# Designing a minibinder against a peptidyl-prolyl isomerase

The target is a eukaryotic peptidyl-prolyl cis-trans isomerase, possibly one domain of a larger protein. The binder is a helical minibinder of 68 residues.

Target sequence: MGKENMKGGKNTGSSADGGKKGKDTSGGSGYTKVKVRHILCEKLSRALEALEKIKAGESFANVARDYSEDKARSGGDLGWVTRGAMVGEFSEKAFALPKGGMTQEPVKTKFGYHIIFVEDKQ

Starting design: QYSSDYEQREIRELERAMRDLEAEISRLQRRRARSGGRRAARLSARIRKLIRRYFAAFFRHIDLLAAQ

Co-folded model of the target and the binder:
Amino acid sequence: MGKENMKGGKNTGSSADGGKKGKDTSGGSGYTKVKVRHILCEKLSRALEALEKIKAGESFANVARDYSEDKARSGGDLGWVTRGAMVGEFSEKAFALPKGGMTQEPVKTKFGYHIIFVEDKQ
Amino acid sequence: QYSSDYEQREIRELERAMRDLEAEISRLQRRRARSGGRRAARLSARIRKLIRRYFAAFFRHIDLLAAQ
């Protein structure tokens, strides 16, 4: 019975299975907040350098301290952020990441270039 | 919760400030795109200052929302 690729009425493949255990918790509305960190750089080259350091094993928090132009909180911490709390590009990328995931390339917003790490989702 | 009128007013003021800062950043970015040399550099410095103010407001806003 696997034909729930989409449940938006066309049911050709859907993440929501109407299966009986599926109290899907109201589906996607269960993810309305993400706990995130970011690194913000005005220049793409600086953001790419930061990303290389994280991929090479440096902790996100240390790289944020050294590279991020947003210094309001340590380690790039933004705390729990609702879907509309940041500009759309940031929000789309952040909510698409799994828990523990990080953007693999800088995300451009009007504020500059972001590297985004998702610590948790709710 | 009980001081919620002040907090709700500050939340609205922060939301307004963030919208205003975002709009001003956008205006200066468009002006910078049509500028060169020293004018573009001065506009970049102003944009950076406004971005810092935006994030200061953003963090205050998050703290107030978390206290709700």
């Amino acid at each position: 019975m696997g034909k729930e690729n989409m449940k938006g009425g066309k049911n050709t493949g859907s993440s929501a299975d109407g299966g009986k255990k599926g109290k899907d918790t109201s589906g996607g509305s269960g993810y309305t907040k993400v706990k995130v960190r970011h690194i913000l750089c005005e220049k793409l080259s600086r953001a790419l350098e930061a990303l290389e350091k994280i991929k090479a094993g440096e902790s996100f928090a240390n790289v944020a301290r050294d590279y991020s132009e947003d210094k309001a909180r340590s380690g790039g911490d933004l705390g729990w952020v609702t879907r509309g709390a940041m500009v759309g590009e940031f929000s789309e990328k952040a909510f698409a990441l799994p828990k523990g995931g990080m953007t693999q390339e800088p995300v451009k917003t009007k504020f500059g270039y972001h590297i985004i790490f998702v610590e948790d989702k709710q | 919760q009980y001081s919620s009128d002040y907090e709700q007013r500050e939340i609205r003021e922060l939301e307004r400030a963030m919208r205003d800062l975002e709009a001003e950043i956008s205006r200066l970015q468009r002006r910078r795109a049509r500028s060169g040399g020293r004018r573009a550099a001065r506009l970049s410095a102003r944009i950076r200052k406004l971005i810092r103010r935006y994030f200061a407001a953003f963090f205050r806003h998050i703290d107030l929302l978390a206290a709700q």

The starting design rests on the target through two helices. From the first, binder Glu22 forms a salt bridge with target Lys110, Gln29 hydrogen-bonds to that lysine's backbone, and Ile25 lies against target Phe111. From the second, binder Ile51, Tyr54 and Phe55 also meet Phe111, while Phe58 and Phe59 cover neighboring surface around target Leu78. Two more salt bridges join binder Arg48 to target Glu42 and binder Asp63 to target Arg73.

All structures and binding effects here are computed estimates, which only experiments could confirm. Each trial makes one substitution in the best design so far and is compared with that design.

## Trial 1: Phe55Tyr

Phe55Tyr decreases predicted affinity. In the binder's second helix, Phe55 nestles among target His38, Leu40, Asp70, Met86 and Phe111, whereas the tyrosine variant cannot be placed with confidence. Tyrosine adds only a hydroxyl, so this partly hydrophobic site may lack the room or a suitable partner for a polar group at the ring's tip.

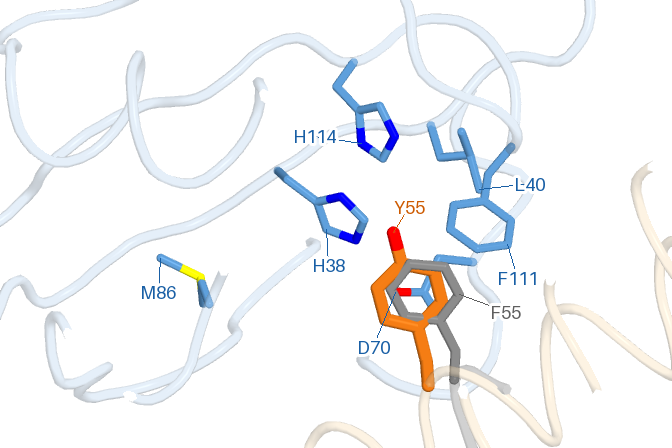
Phe55Tyr near target His38, Leu40, Asp70, Met86 and Phe111, with the old side chain gray, the new one orange and target residues blue. Dashes in these pictures mark polar contacts in a single prediction; the discussion ignores those that don't recur across predictions.

## Trial 2: Ile51Thr

With Ile51Thr, the design is predicted to bind more weakly. Binder Ile51, one turn before Phe55, leans on target Phe111, and no reliable pose emerges with threonine. Both side chains branch near the backbone, but threonine is smaller and polar, and probably covers the aromatic ring less well.

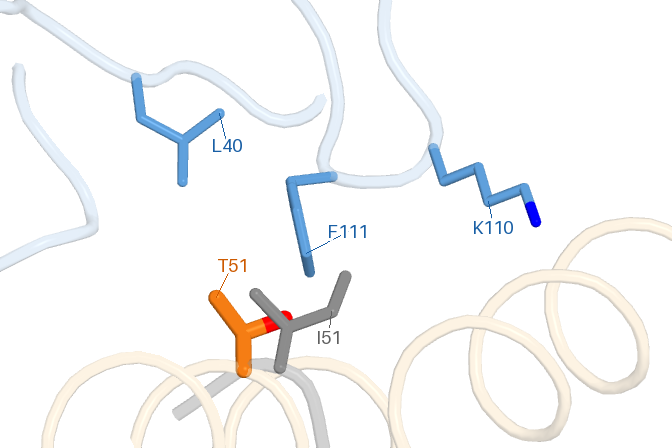
Ile51Thr beside target Leu40, Lys110 and Phe111.

## Trial 3: Asp63Pro

Asp63Pro is computed to be unfavorable. The substitution removes the binder's salt bridge to target Arg73 and leaves the binding arrangement uncertain. Proline also lacks the backbone hydrogen that a helix uses for hydrogen bonding, so the cost could come from lost charge, a distorted second helix or both.

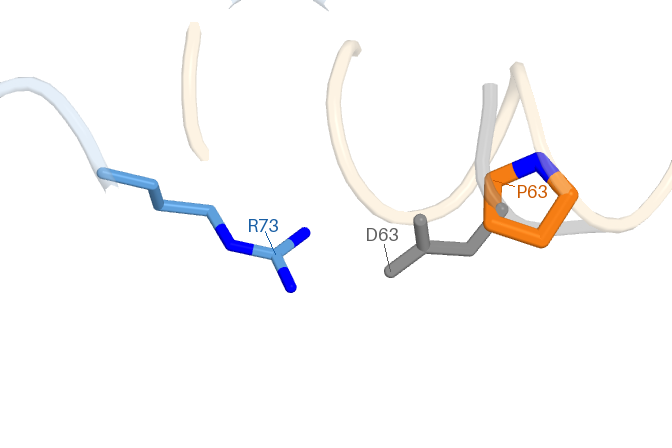
Asp63Pro and target Arg73.

## Trial 4: Phe55Met

The Phe55Met variant ranks worse. Its pose is too uncertain to tell whether it keeps the phenylalanine's contacts with target His38, Leu40 or Phe111. Methionine is hydrophobic but flexible, which suggests that this site rewards the flat, rigid shape of a phenyl ring as well as its nonpolar character.

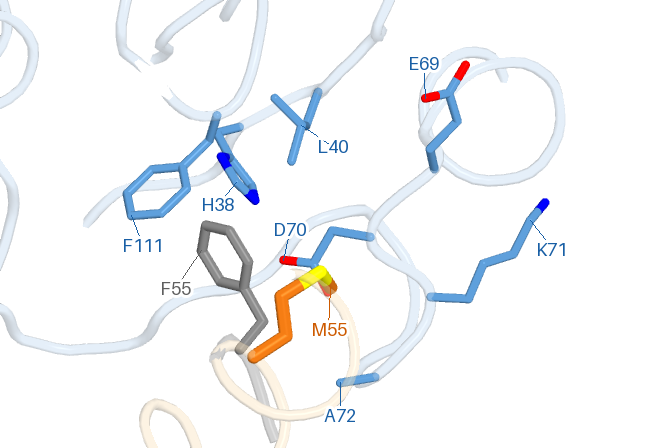
Phe55Met, with the variant laid onto the earlier design's pose, near target His38, Leu40, Asp70 and Phe111.

## Trial 5: Glu22Tyr

Glu22Tyr leaves predicted affinity about the same. Binder Glu22, in the first helix, both lies along target Lys110 and pairs with its charge. Tyrosine gives up the salt bridge but touches target Val87, Lys110 and Phe111, while binder Phe55 loses contact with target Met86. The broader packing may roughly offset these losses, and Glu22 stays.

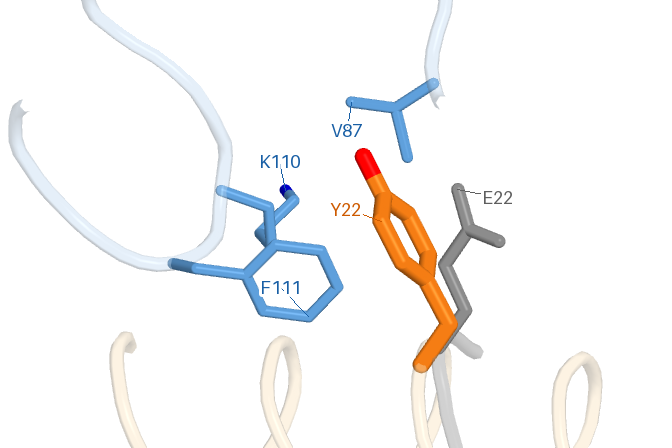
Glu22Tyr alongside target Val87, Lys110 and Phe111.

## Trial 6: Ala56Arg

The design ranks essentially level after Ala56Arg. Although position 56 adjoins Phe55 in the binder, neither alanine nor arginine makes a lasting contact with the target. Successive residues in a helix point in different directions, so a large charged group can plausibly sit here without disturbing the interface. The substitution is not kept.

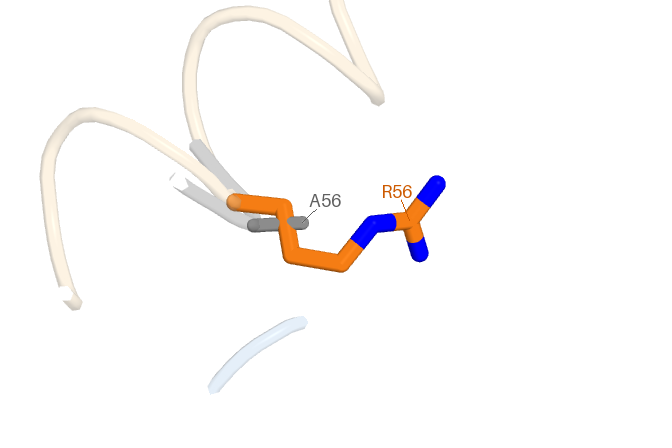
Ala56Arg, with no target residue close enough to be drawn.

## Trial 7: Phe58Gly

Predicted affinity decreases with Phe58Gly. Binder Phe58 spans a hydrophobic patch made of target Leu78, Val81, Ala85 and Met86, and the glycine variant has no dependable placement. Removing the ring would leave that patch uncovered, and glycine's flexibility may also loosen the second helix.

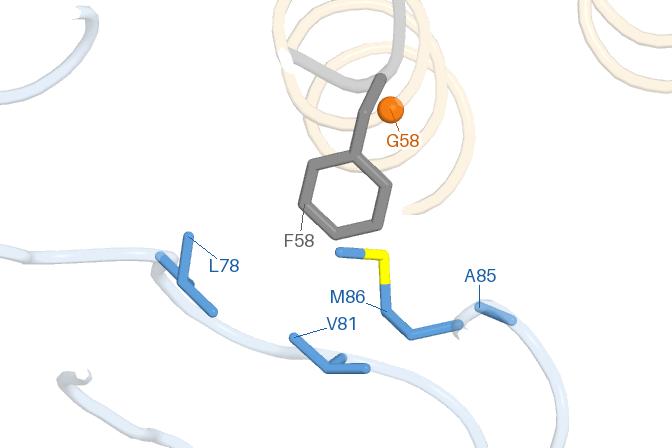
Phe58Gly over target Leu78, Val81, Ala85 and Met86.

## Trial 8: Glu22Gly

Glu22Gly is predicted to weaken binding. The binder gives up both its salt bridge and its packing from this position to target Lys110, and the modelled complex becomes uncertain. Unlike tyrosine, glycine offers no replacement surface, and its poor fit to a helix may add to the cost.

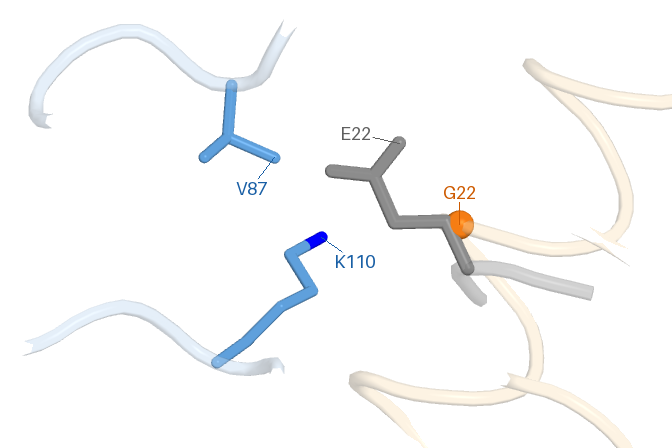
Glu22Gly near target Val87 and Lys110.

## Trial 9: Glu22Arg

Glu22Arg ranks worse. Where the binder's glutamate complements target Lys110, arginine brings a like charge, and no trustworthy pose results. Repulsion is a reasonable explanation. Taken together, the variants suggest that position 22 needs either an opposite charge or substantial neutral packing beside the lysine.

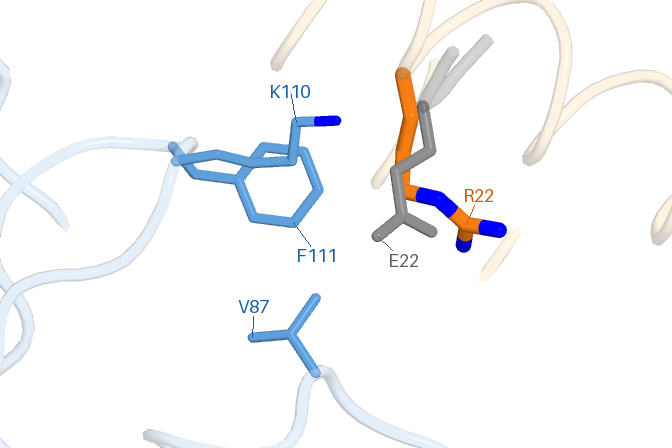
Glu22Arg near target Val87, Lys110 and Phe111.

## Trial 10: Phe59Tyr

Phe59Tyr increases predicted affinity by a large margin. In the second helix, binder Phe59 contacts target Ala72, Arg73, Asp77 and Leu78. Tyrosine keeps Ala72, Arg73 and Leu78, lets go of Asp77, and now both presses against and hydrogen-bonds to target Asp70.

The gain probably comes from giving the hydroxyl a partner while preserving most of the ring's packing. The same chemical change is computed to be unfavorable at position 55, so a hydroxyl's value seems to depend on exactly where it lands. This variant becomes the best design so far, and Tyr59 is carried forward.

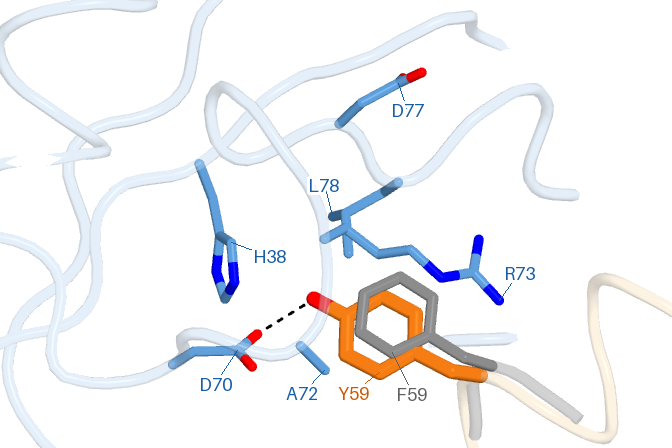
Phe59Tyr among target Asp70, Ala72, Arg73, Asp77 and Leu78.

## Trial 11: Ser26Gln

Ser26Gln is computed to be unfavorable. In the best design so far, Ser26 of the first helix hydrogen-bonds to target Lys110, while glutamine merely rests against it. New contacts elsewhere, from binder Glu22 to target Phe111 and a hydrogen bond from binder Ser44 to target Glu42, do not make up the difference. Serine's short reach may be what positions its polar group for the lysine.

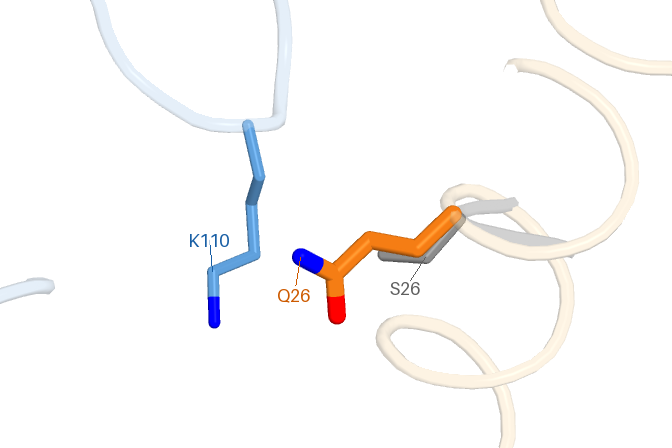
Ser26Gln and target Lys110, with the old binder laid onto the new pose.

## Trial 12: Tyr54Ile

The binder is predicted to bind more weakly with Tyr54Ile. Both the old and new side chains, in the second helix, touch target Phe111, so the contacts alone do not explain the result. An aromatic ring may simply fit that neighbor better than a short, branched group.

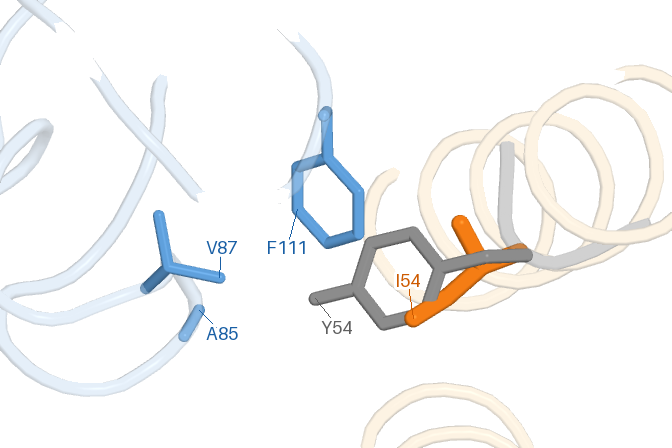
Tyr54Ile near target Ala85, Val87 and Phe111.

## Trial 13: Ile25Lys

Ile25Lys sharply decreases predicted affinity. Binder Ile25 reaches from the first helix to target Phe111, and with lysine the binder's position cannot be firmly established. The substitution likely does double harm, putting a charge into a hydrophobic contact and bringing that charge near target Lys110.

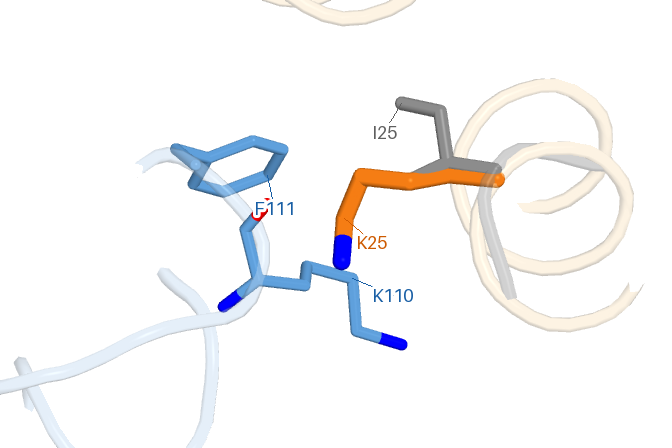
Ile25Lys, with the variant laid onto the earlier design's pose, beside target Lys110 and Phe111.

## Trial 14: Ser26Tyr

With Ser26Tyr, the design ranks worse. The binder's hydrogen bond from Ser26 to target Lys110 disappears, and tyrosine finds no consistent contact in its place. It still carries a hydroxyl, but much farther from the backbone. As with glutamine, a longer polar side chain appears unable to reproduce serine's geometry.

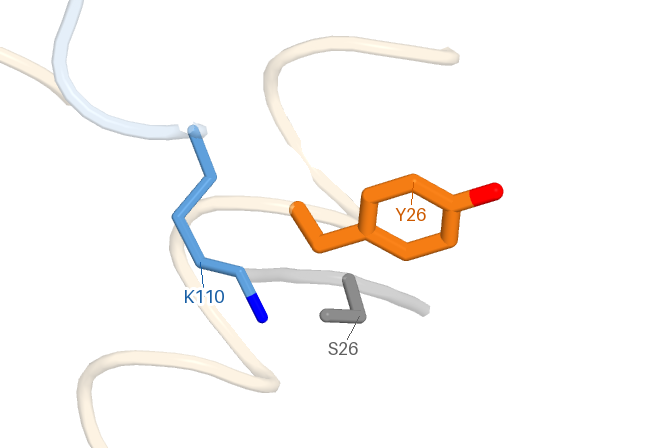
Ser26Tyr and target Lys110.

## Trial 15: Ile62Tyr

Predicted affinity decreases after Ile62Tyr. Late in the second helix, binder Ile62 sits against target Leu78. Tyrosine instead reaches target Gly79 and Trp80, while binder Phe55 picks up a contact with Leu78. The compact isoleucine may fit the leucine more closely than this new arrangement does, a reminder that additional contacts need not be better ones.

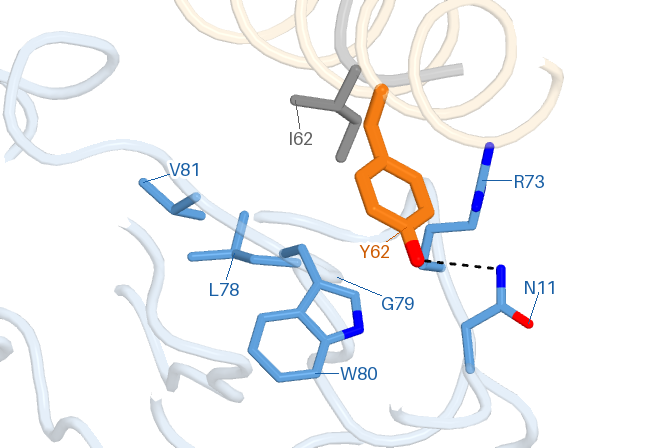
Ile62Tyr near target Leu78, Gly79 and Trp80.

## Trial 16: Arg48Lys

Arg48Lys is computed to be roughly neutral. Binder Arg48, in the second helix, forms a salt bridge with target Glu42, whereas lysine only grazes that residue. Either the bridge contributes little, as is common for exposed ion pairs, or a nearby positive charge is enough. Arg48 remains in place.

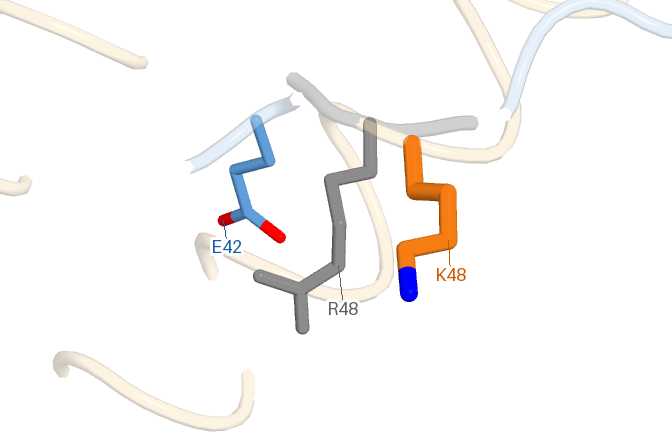
Arg48Lys and target Glu42.

## Trial 17: Phe55Glu

The Phe55Glu variant ranks far worse. It removes the binder's ring from between target His38, Leu40 and Phe111 and yields no convincing pose. Burying a carboxylate is costly, and nearby target Asp70 could repel it. Along with the tyrosine and methionine results, this points to a site suited to a plain phenyl ring.

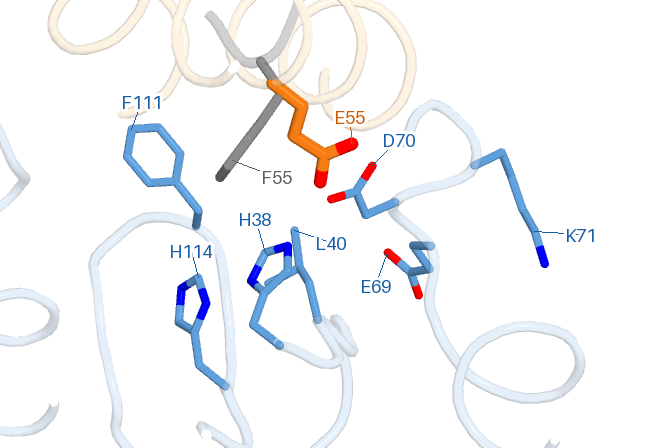
Phe55Glu among target His38, Leu40, Glu69, Asp70 and Phe111.

## Trial 18: Gln29Asn

Gln29Asn increases predicted affinity. Both glutamine and asparagine hydrogen-bond from the binder's first helix to the backbone of target Lys110, so the contacts give no clear reason. Asparagine is one methylene shorter and may make the same bond with less flexibility to lose. The substitution is kept.

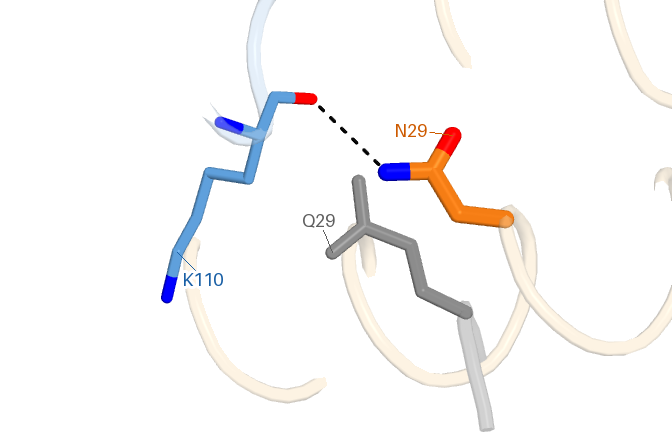
Gln29Asn and target Lys110.

## The final design

The best design overall combines Phe59Tyr and Gln29Asn. It ranks far better than the start, and its interface is modelled with confidence. It also shows a salt bridge from binder Arg32 to target Glu42, although the contribution of that pair is untested.

Final design: QYSSDYEQREIRELERAMRDLEAEISRLNRRRARSGGRRAARLSARIRKLIRRYFAAFYRHIDLLAAQ

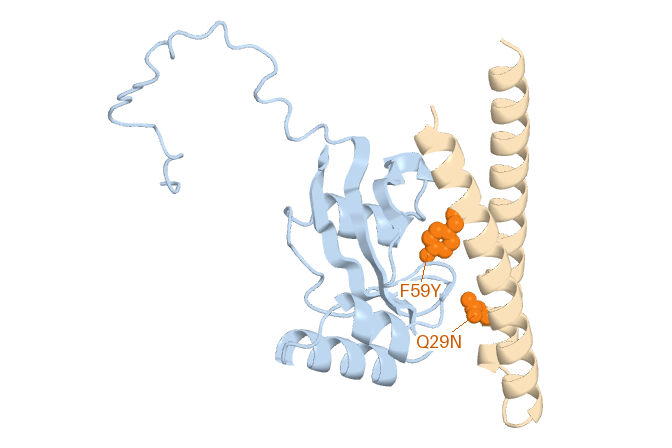
The whole final complex, with the target pale blue, the binder pale orange and the side chains that differ from the start shown as orange spheres.

## What this target wants from a binder

The predictions favor a hydrophobic center built around target Phe111, with isoleucines at binder positions 25 and 51, tyrosine at 54 and, especially, phenylalanine at 55, which also reaches target His38 and Leu40. Beside it, binder Phe58 and Ile62 suit the nonpolar surface around target Leu78. The largest predicted gain comes from tyrosine at 59, whose ring packs there while it hydrogen-bonds to target Asp70.

Around target Lys110, the predictions favor short polar side chains: serine at binder position 26 and asparagine at 29. Position 22 takes glutamate or tyrosine about equally well. Binder Asp63 complements target Arg73, while position 48 tolerates arginine or lysine and position 56 alanine or arginine.

The changes predicted to hurt most put a charge into the hydrophobic center, at binder position 25 or 55. The predictions also argue against a positive charge at 22, bulkier residues at 26 or 62, smaller ones at 51 or 54, even conservative replacements for Phe55, and glycine or proline in place of helical residues that touch the target.